Substitutions in a nanobody designed against a PqqD family protein

The target was an HPr-rel-A system PqqD family protein from Alphaproteobacteria.

Target sequence: MSSQIYRTDFPNQCRTHAIDGMTLIFHRPSGMTHFLDSPVPEMLALLGETPMSAAELSVSLCTRLEMPHDAEALAVVEARLAELIATGLVQAG

Starting nanobody, numbered sequentially: QVQLQESGGGLVQAGGSLRLSCAASGTIFSKNIVGWYRQAPGKEREFVAAITSRGGTLYADSVKGRFTISRDNAKNTVYLQMNSLKPEDTAVYYCAVFLRRYSSMSTPAYWGQGTQVTVSS

Predicted complex (target, then binder):
């Protein structure tokens, strides 16, 4: 499981709007609406470009956000991925 | 216990105006994202407008320029001013409070009972 690949259909079938430092996402097939805080919109954008593992995603995310990559960054990414899977915005595999 | 009550719906001629209200108890609207949704018969519920805790507003493309969402924190009430109404706006309108479900995500958690808006040609 440590090499698990994650993927998303984002932004396909979704509309997004930036507001007050958050991102509103509409997932048209489910009718679900989410207000997302950083780093979740950035994670979805990266996974939408290419499927990747949590380790790869944490490196890419820190690069995009101009932050140092460390063990805390990976832990945050893993926690956010679990939440995104629970909502159906991200799939494992 | 959060309770939301919509009011202000009714029958109106195309081109007319209505103002919907959503009053809340058990939560403080000034601290939450509040949204309006609508559902026409045989269609999926769709987003109409939202107002954030910081006062930012967002509208669906179909209503932008015609509808205005606002909040009166003293009355713990959110409004939807609907102008230039069209028959396509006919629906049951619901208000919803977004709650933080996860550390970086908020989603609708409490819904009102809905108020019918009917726009006749």

All structures and outcomes here are computed predictions, untested by experiment.

The first mutant combined Thr107→Phe and Pro108→Gly in the binder's CDR3 loop. Thr107 had hydrogen-bonded to the backbone of target Thr33, which Pro108 only grazed. Relative to the starting design, predicted affinity was sharply lowered. No reliable bound structure emerged, perhaps because a bulky ring had replaced a small hydrogen-bonding side chain.

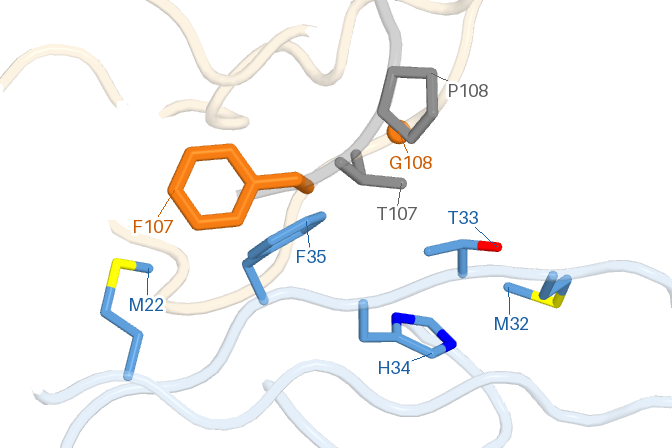
Thr107→Phe and Pro108→Gly near target Thr33 and His34, with old side chains gray, new ones orange and target residues blue. Dashes in these pictures mark polar contacts in a single prediction; some don't hold up in repeat predictions, and the text doesn't count them.

Next came Phe98→Trp, Met105→Ala and Ser106→Asp in CDR3. Phe98 had rested against target Thr33 and Phe35, Met105 against His34, Leu36, Leu84 and Thr87, and Ser106 had paired backbones with Phe35. In terms of modelled binding, this was a long step backward. The mutant's placement was uncertain, though alanine plausibly left a largely hydrophobic patch uncovered.

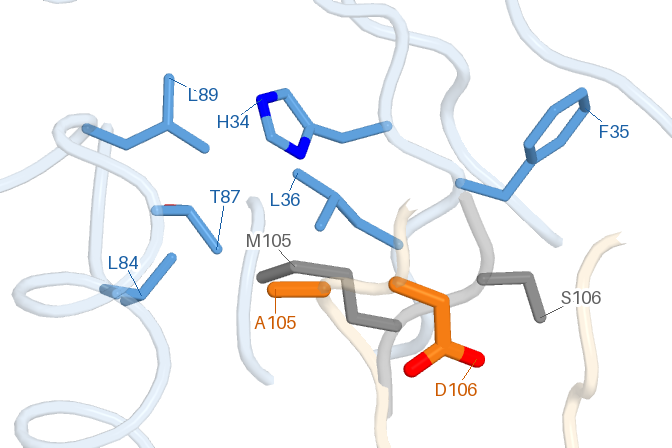
Met105→Ala and Ser106→Asp beside target His34, Phe35, Leu36 and Leu84.

Gly56→Tyr in CDR2 was paired with Tyr102→Val in CDR3. The glycine's backbone had hydrogen-bonded to target Asp20, while Tyr102 lay against the target's helical Glu83 and Thr87. This mutant was expected to bind less tightly than the starting design. It found no dependable orientation; crowding at 56 or lost surface at 102 could have been responsible.

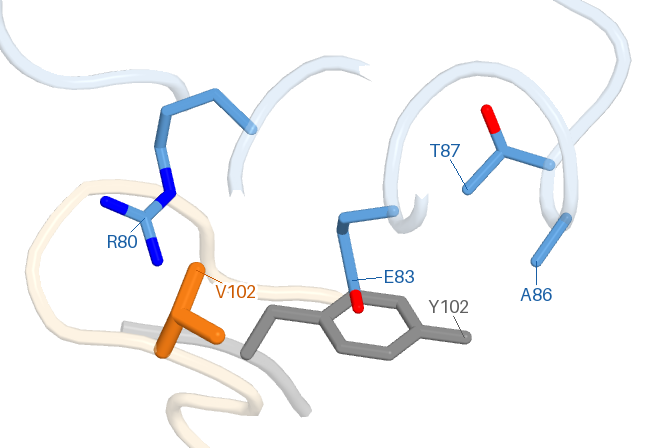
Tyr102→Val near target Glu83 and Thr87.

Gly56→Ser and Ser106→Lys altered residues whose backbones bonded to target Asp20 and Phe35, respectively. The predicted outcome was a gain in binding, and this mutant became the current lead. Ser56 hydrogen-bonded to target Asp20 and touched Ile19, while Lys106 kept the backbone pairing. Binder Ala50 lost contact with target Phe35, and binder Thr52 with target Met22. A small hydroxyl probably suited the acidic loop, although neither substitution was tested alone.

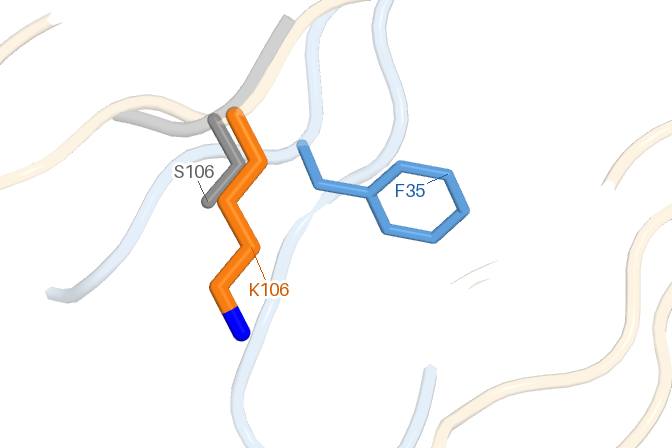
Ser106→Lys beside target Phe35.

Consider Ile33→Tyr in CDR1, with Arg100→Asn and Tyr102→Leu. Ile33 had nestled against target Met22 and Phe35, Arg100 had formed a salt bridge with Asp37, and Tyr102 had covered Glu83 and Thr87. Predicted affinity fell far below the current lead's. No trustworthy complex was obtained, leaving the cause unresolved.

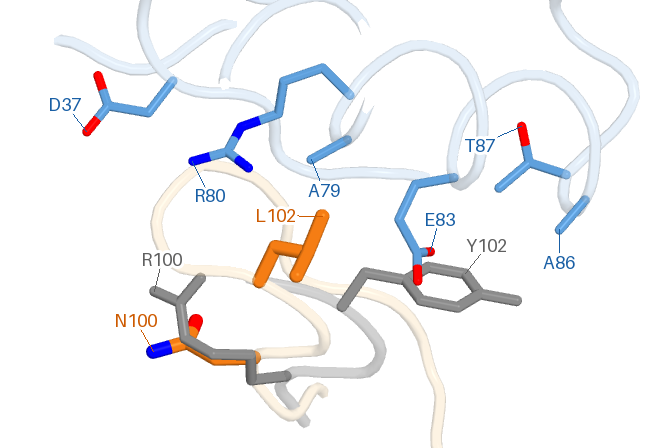
Tyr102→Leu and Arg100→Asn near target Asp37, Glu83 and Thr87.

Another mutant carried Phe98→Asp, Tyr102→Phe and Ser104→Asn. The binder's two rings had contacted the target's strand and helix, respectively, and Ser104 had bonded backbone to backbone with target Asp37. For computed binding, this was a major setback. The binding geometry was unclear, but putting a charge against target Phe35 was probably costly.

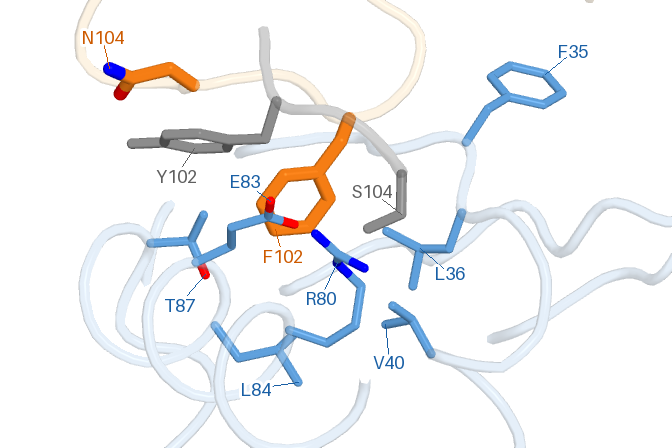
Tyr102→Phe and Ser104→Asn, overlaid on the earlier design's pose, near target Val40, Glu83 and Thr87.

Phe98→His, Ser103→Asp and Met105→Arg followed. Phe98 had touched target Thr33 and Phe35, Ser103 had hydrogen-bonded to Arg80, and Met105 had met His34, Leu36 and Thr87. The mutant was predicted to bind much less tightly than the current lead. It could not be placed reliably, possibly because two hydrophobic side chains had become polar or charged.

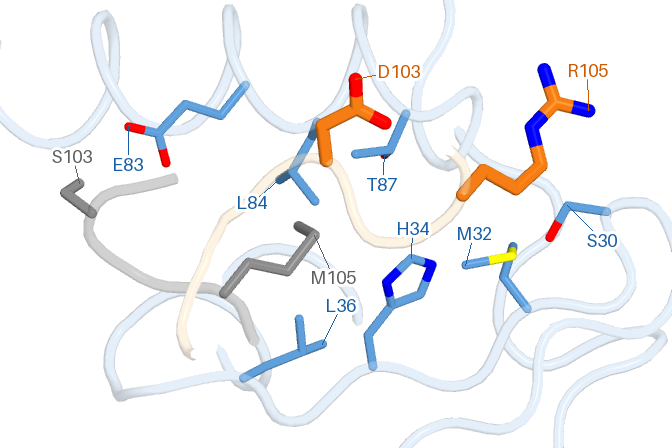
Met105→Arg and Ser103→Asp, overlaid on the earlier design's pose, near target His34, Leu36 and Glu83.

Thr52→Ile in CDR2 accompanied Ser103→Gly and Ser104→Pro. Thr52 had touched target Ile19 and hydrogen-bonded to Asp20, while the serines bonded to target Arg80 and Asp37. The modelled outcome was a large loss of binding, with no settled arrangement. Isoleucine lacks a hydroxyl and proline a backbone NH, so either may have broken a hydrogen bond.

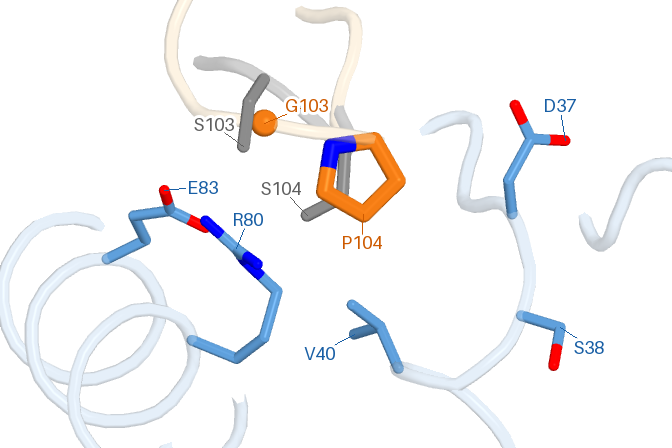
Ser104→Pro and Ser103→Gly near target Asp37 and Arg80.

Thr52→Lys, Phe98→Ser and Arg100→Lys changed the binder's contacts with the target's Ile19 and Asp20, its Thr33 and Phe35, and its Asp37, respectively. Against the current lead, expected affinity was greatly lowered. No convincing complex formed; losing the ring at 98 was one possible cause.

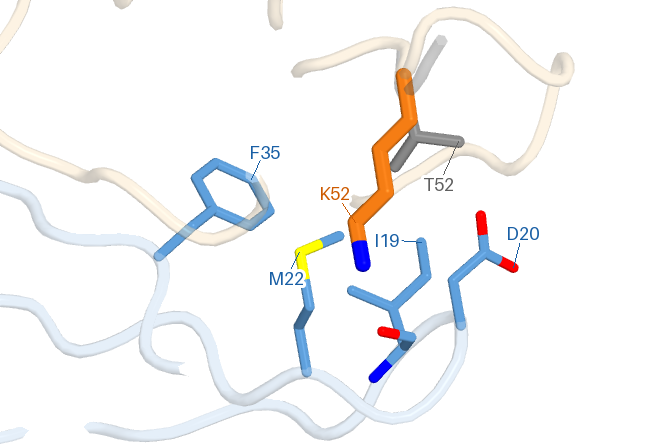
Thr52→Lys, overlaid on the earlier design's pose, near target Ile19, Asp20 and Met22.

Ser104→Met was combined with Pro108→Gly. Ser104 had paired backbones with target Asp37, and Pro108 had brushed Met32 and Thr33. In predicted binding, this was a step backward. Met104 kept the pairing and packed against target Asp37, Val40 and Arg80, while Gly108 made no lasting contact. Binder Met105 traded target His34 for Leu84, and binder Thr107 touched His34 but lost its bond to Thr33. The extra packing may have displaced the loop, or glycine may have loosened it.

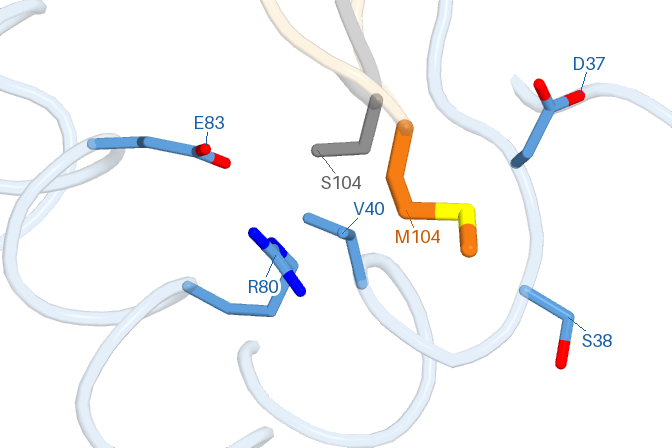
Ser104→Met beside target Asp37, Val40 and Arg80.

Arg54→Met and Tyr59→Trp in CDR2 joined Ser103→Thr. Arg54 had leaned on target Asp20, Tyr59 had grazed His17, and Ser103 had hydrogen-bonded to Arg80. This mutant was expected to bind less tightly than the current lead. Met54 still touched target Asp20, Trp59 had no steady partner, and Thr103 bonded to Arg80 and Glu83. Among other shifts, binder Leu58 and Met105 lost target His17 and His34, respectively. These losses, or removing a positive charge near Asp20, may have outweighed the added bond.

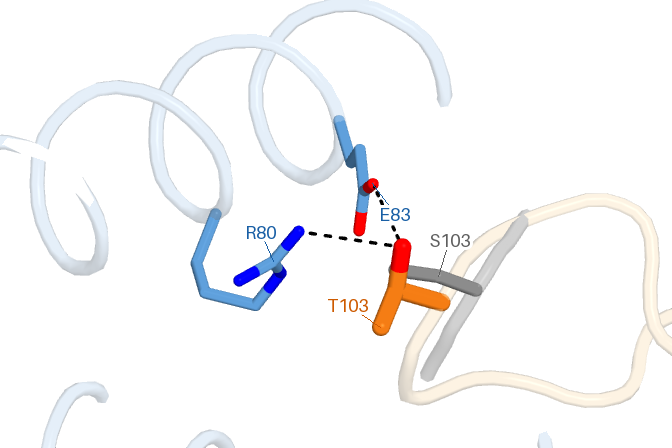
Ser103→Thr beside target Arg80 and Glu83.

Ser104→Gly, Met105→Ile and Thr107→Ser came together. The old residues had respectively paired with target Asp37, packed against His34, Leu36 and Thr87, and bonded to Thr33. The computed outcome was a gain in binding, making this the current lead. Gly104 kept the backbone bond, Ile105 lay against target His34 and Leu36, and Ser107 hydrogen-bonded to His34. Binder Arg100 lost its salt bridge and Ser103 its bond to target Arg80, so neither interaction seemed essential. The more compact residues may have seated the loop better.

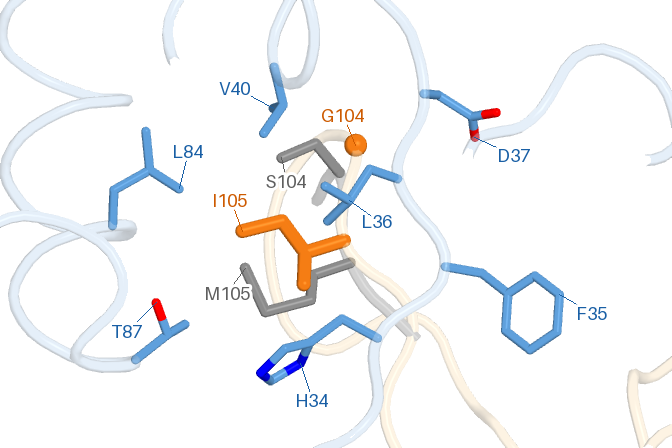
Met105→Ile and Ser104→Gly near target His34, Leu36 and Asp37.

Consider next Phe98→Met, Tyr102→His and Ser107→His. Phe98 had covered target Thr33 and Phe35, Tyr102 had spanned Glu83, Ala86 and Thr87, and Ser107 had bonded to His34. Predicted affinity dropped steeply from the current lead's. The model offered no secure placement; changed ring packing or crowding at 107 might explain that.

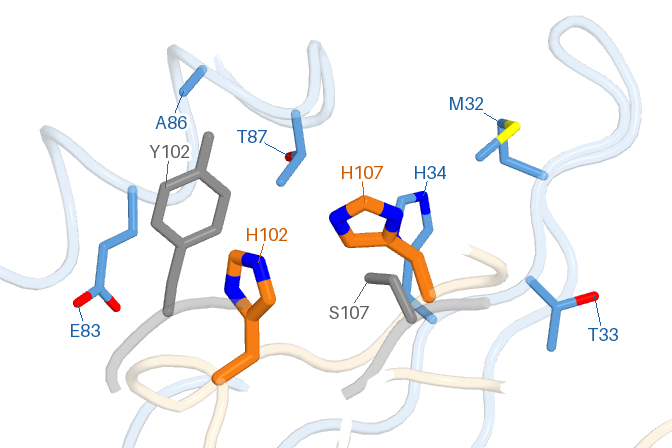
Tyr102→His and Ser107→His near target His34, Glu83 and Thr87.

Phe29→Leu in CDR1 and Arg101→Gln in CDR3 replaced residues without stable target contacts, while Ser103→Glu replaced one resting on target Arg80. In modelled binding, this was an improvement, and it became the current lead. Leu29 remained unengaged, Gln101 grazed target His34 and Thr87, and Glu103 packed against Arg80. Binder Leu58 gained target Ile19, while binder Tyr37 lost a hydrogen bond to target Thr33. Charge complementarity with Arg80 may have helped, but no salt bridge appeared, and aspartate at 103 had featured in a much poorer mutant.

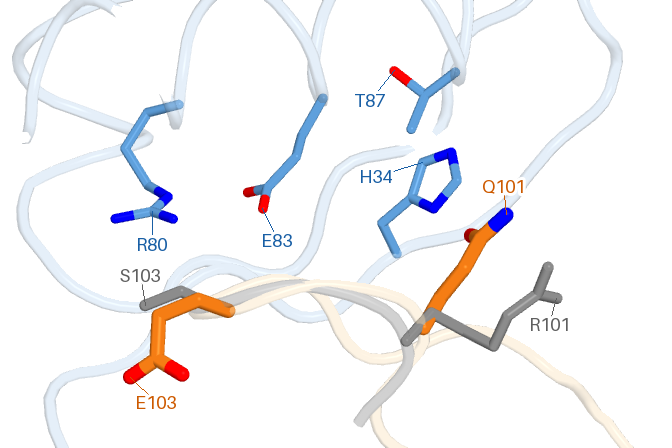
Ser103→Glu and Arg101→Gln near target His34, Arg80 and Thr87.

Leu58→Val in CDR2 came with Leu99→Ile and Ala109→Gly in CDR3. Only Leu58 had consistently touched the target, at His17, Ile19, Leu24 and Phe35. The mutant was predicted to bind more tightly and became the current lead. Val58 kept those partners except Phe35, and Ile99 and Gly109 stayed unengaged. The contacts did not explain the gain.

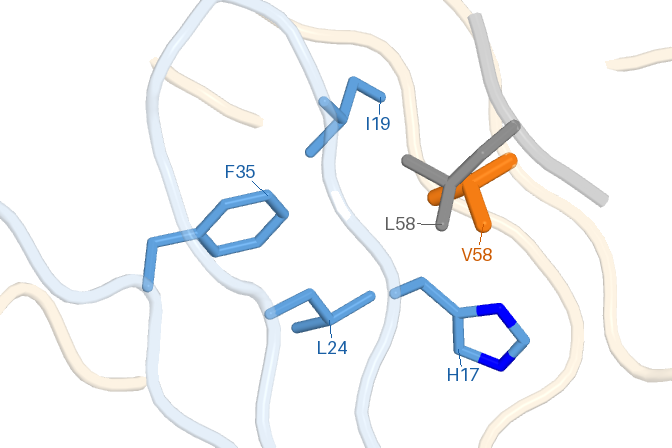
Leu58→Val among target His17, Ile19, Leu24 and Phe35.

Gly104→Ser was paired with Ile105→Tyr. Gly104 had bonded to target Asp37's backbone, and Ile105 by now contacted His34, Leu36, Val40 and Leu84. The predicted outcome was a large loss of binding. Ser104 kept the backbone bond and added a hydrogen bond to target Glu83, and binder Arg100 regained its salt bridge. Tyr105, however, exchanged target Val40 and Leu84 for Thr87. Its ring probably fitted the hydrophobic patch poorly, a cost the added polar bonds did not repay.

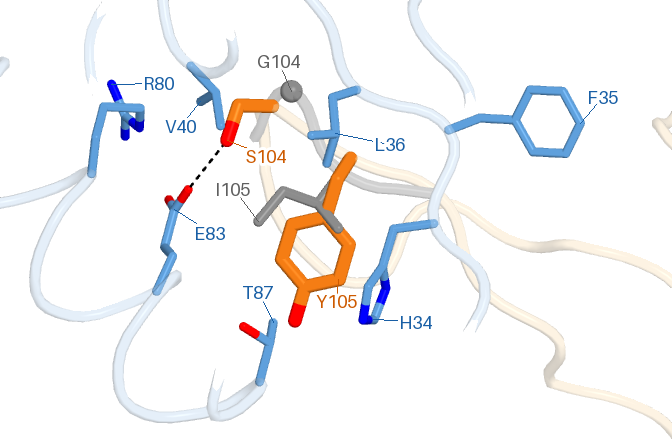
Ile105→Tyr and Gly104→Ser near target His34, Leu36, Val40 and Glu83.

The best design overall was the mutant that added Leu58→Val, Leu99→Ile and Ala109→Gly to the earlier accepted substitutions. It had a confidently modelled interface and was predicted to bind far better than the starting nanobody.

Final sequence: QVQLQESGGGLVQAGGSLRLSCAASGTILSKNIVGWYRQAPGKEREFVAAITSRGSTVYADSVKGRFTISRDNAKNTVYLQMNSLKPEDTAVYYCAVFIRQYEGIKSPGYWGQGTQVTVSS

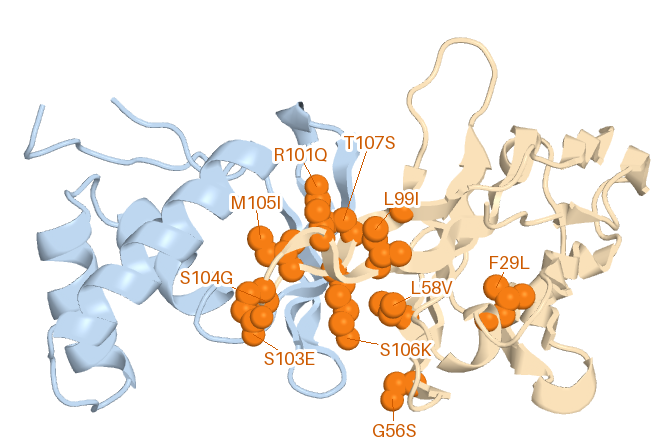
The final complex, with the target pale blue, the binder pale orange and side chains differing from the start as orange spheres.

The predictions favored a CDR3 whose backbone at 104 and 106 paired with target Asp37 and Phe35. Around this they favored glycine at 104, an aliphatic residue at 105 against target Leu36, Val40 and Leu84, and a small hydroxyl at 107 by target His34. Binder Phe98 covered target Thr33 and Phe35, Tyr102 and Glu103 met the helix, and Ile33 contacted target Met22 and Phe35. In CDR2, hydroxyls at 52 and 56 suited target Asp20, and valine at 58 suited Ile19 and Leu24. Framework Tyr37, Phe47 and Asp61, never varied, engaged target Thr33, Phe26 and Arg15, respectively.

The predictions argued against replacing binder Phe98 or Tyr102, putting rings at 56, 105 or 107, or trading hydrophobic fit for extra polar bonds. Because substitutions always came in groups, each of these preferences remains an inference.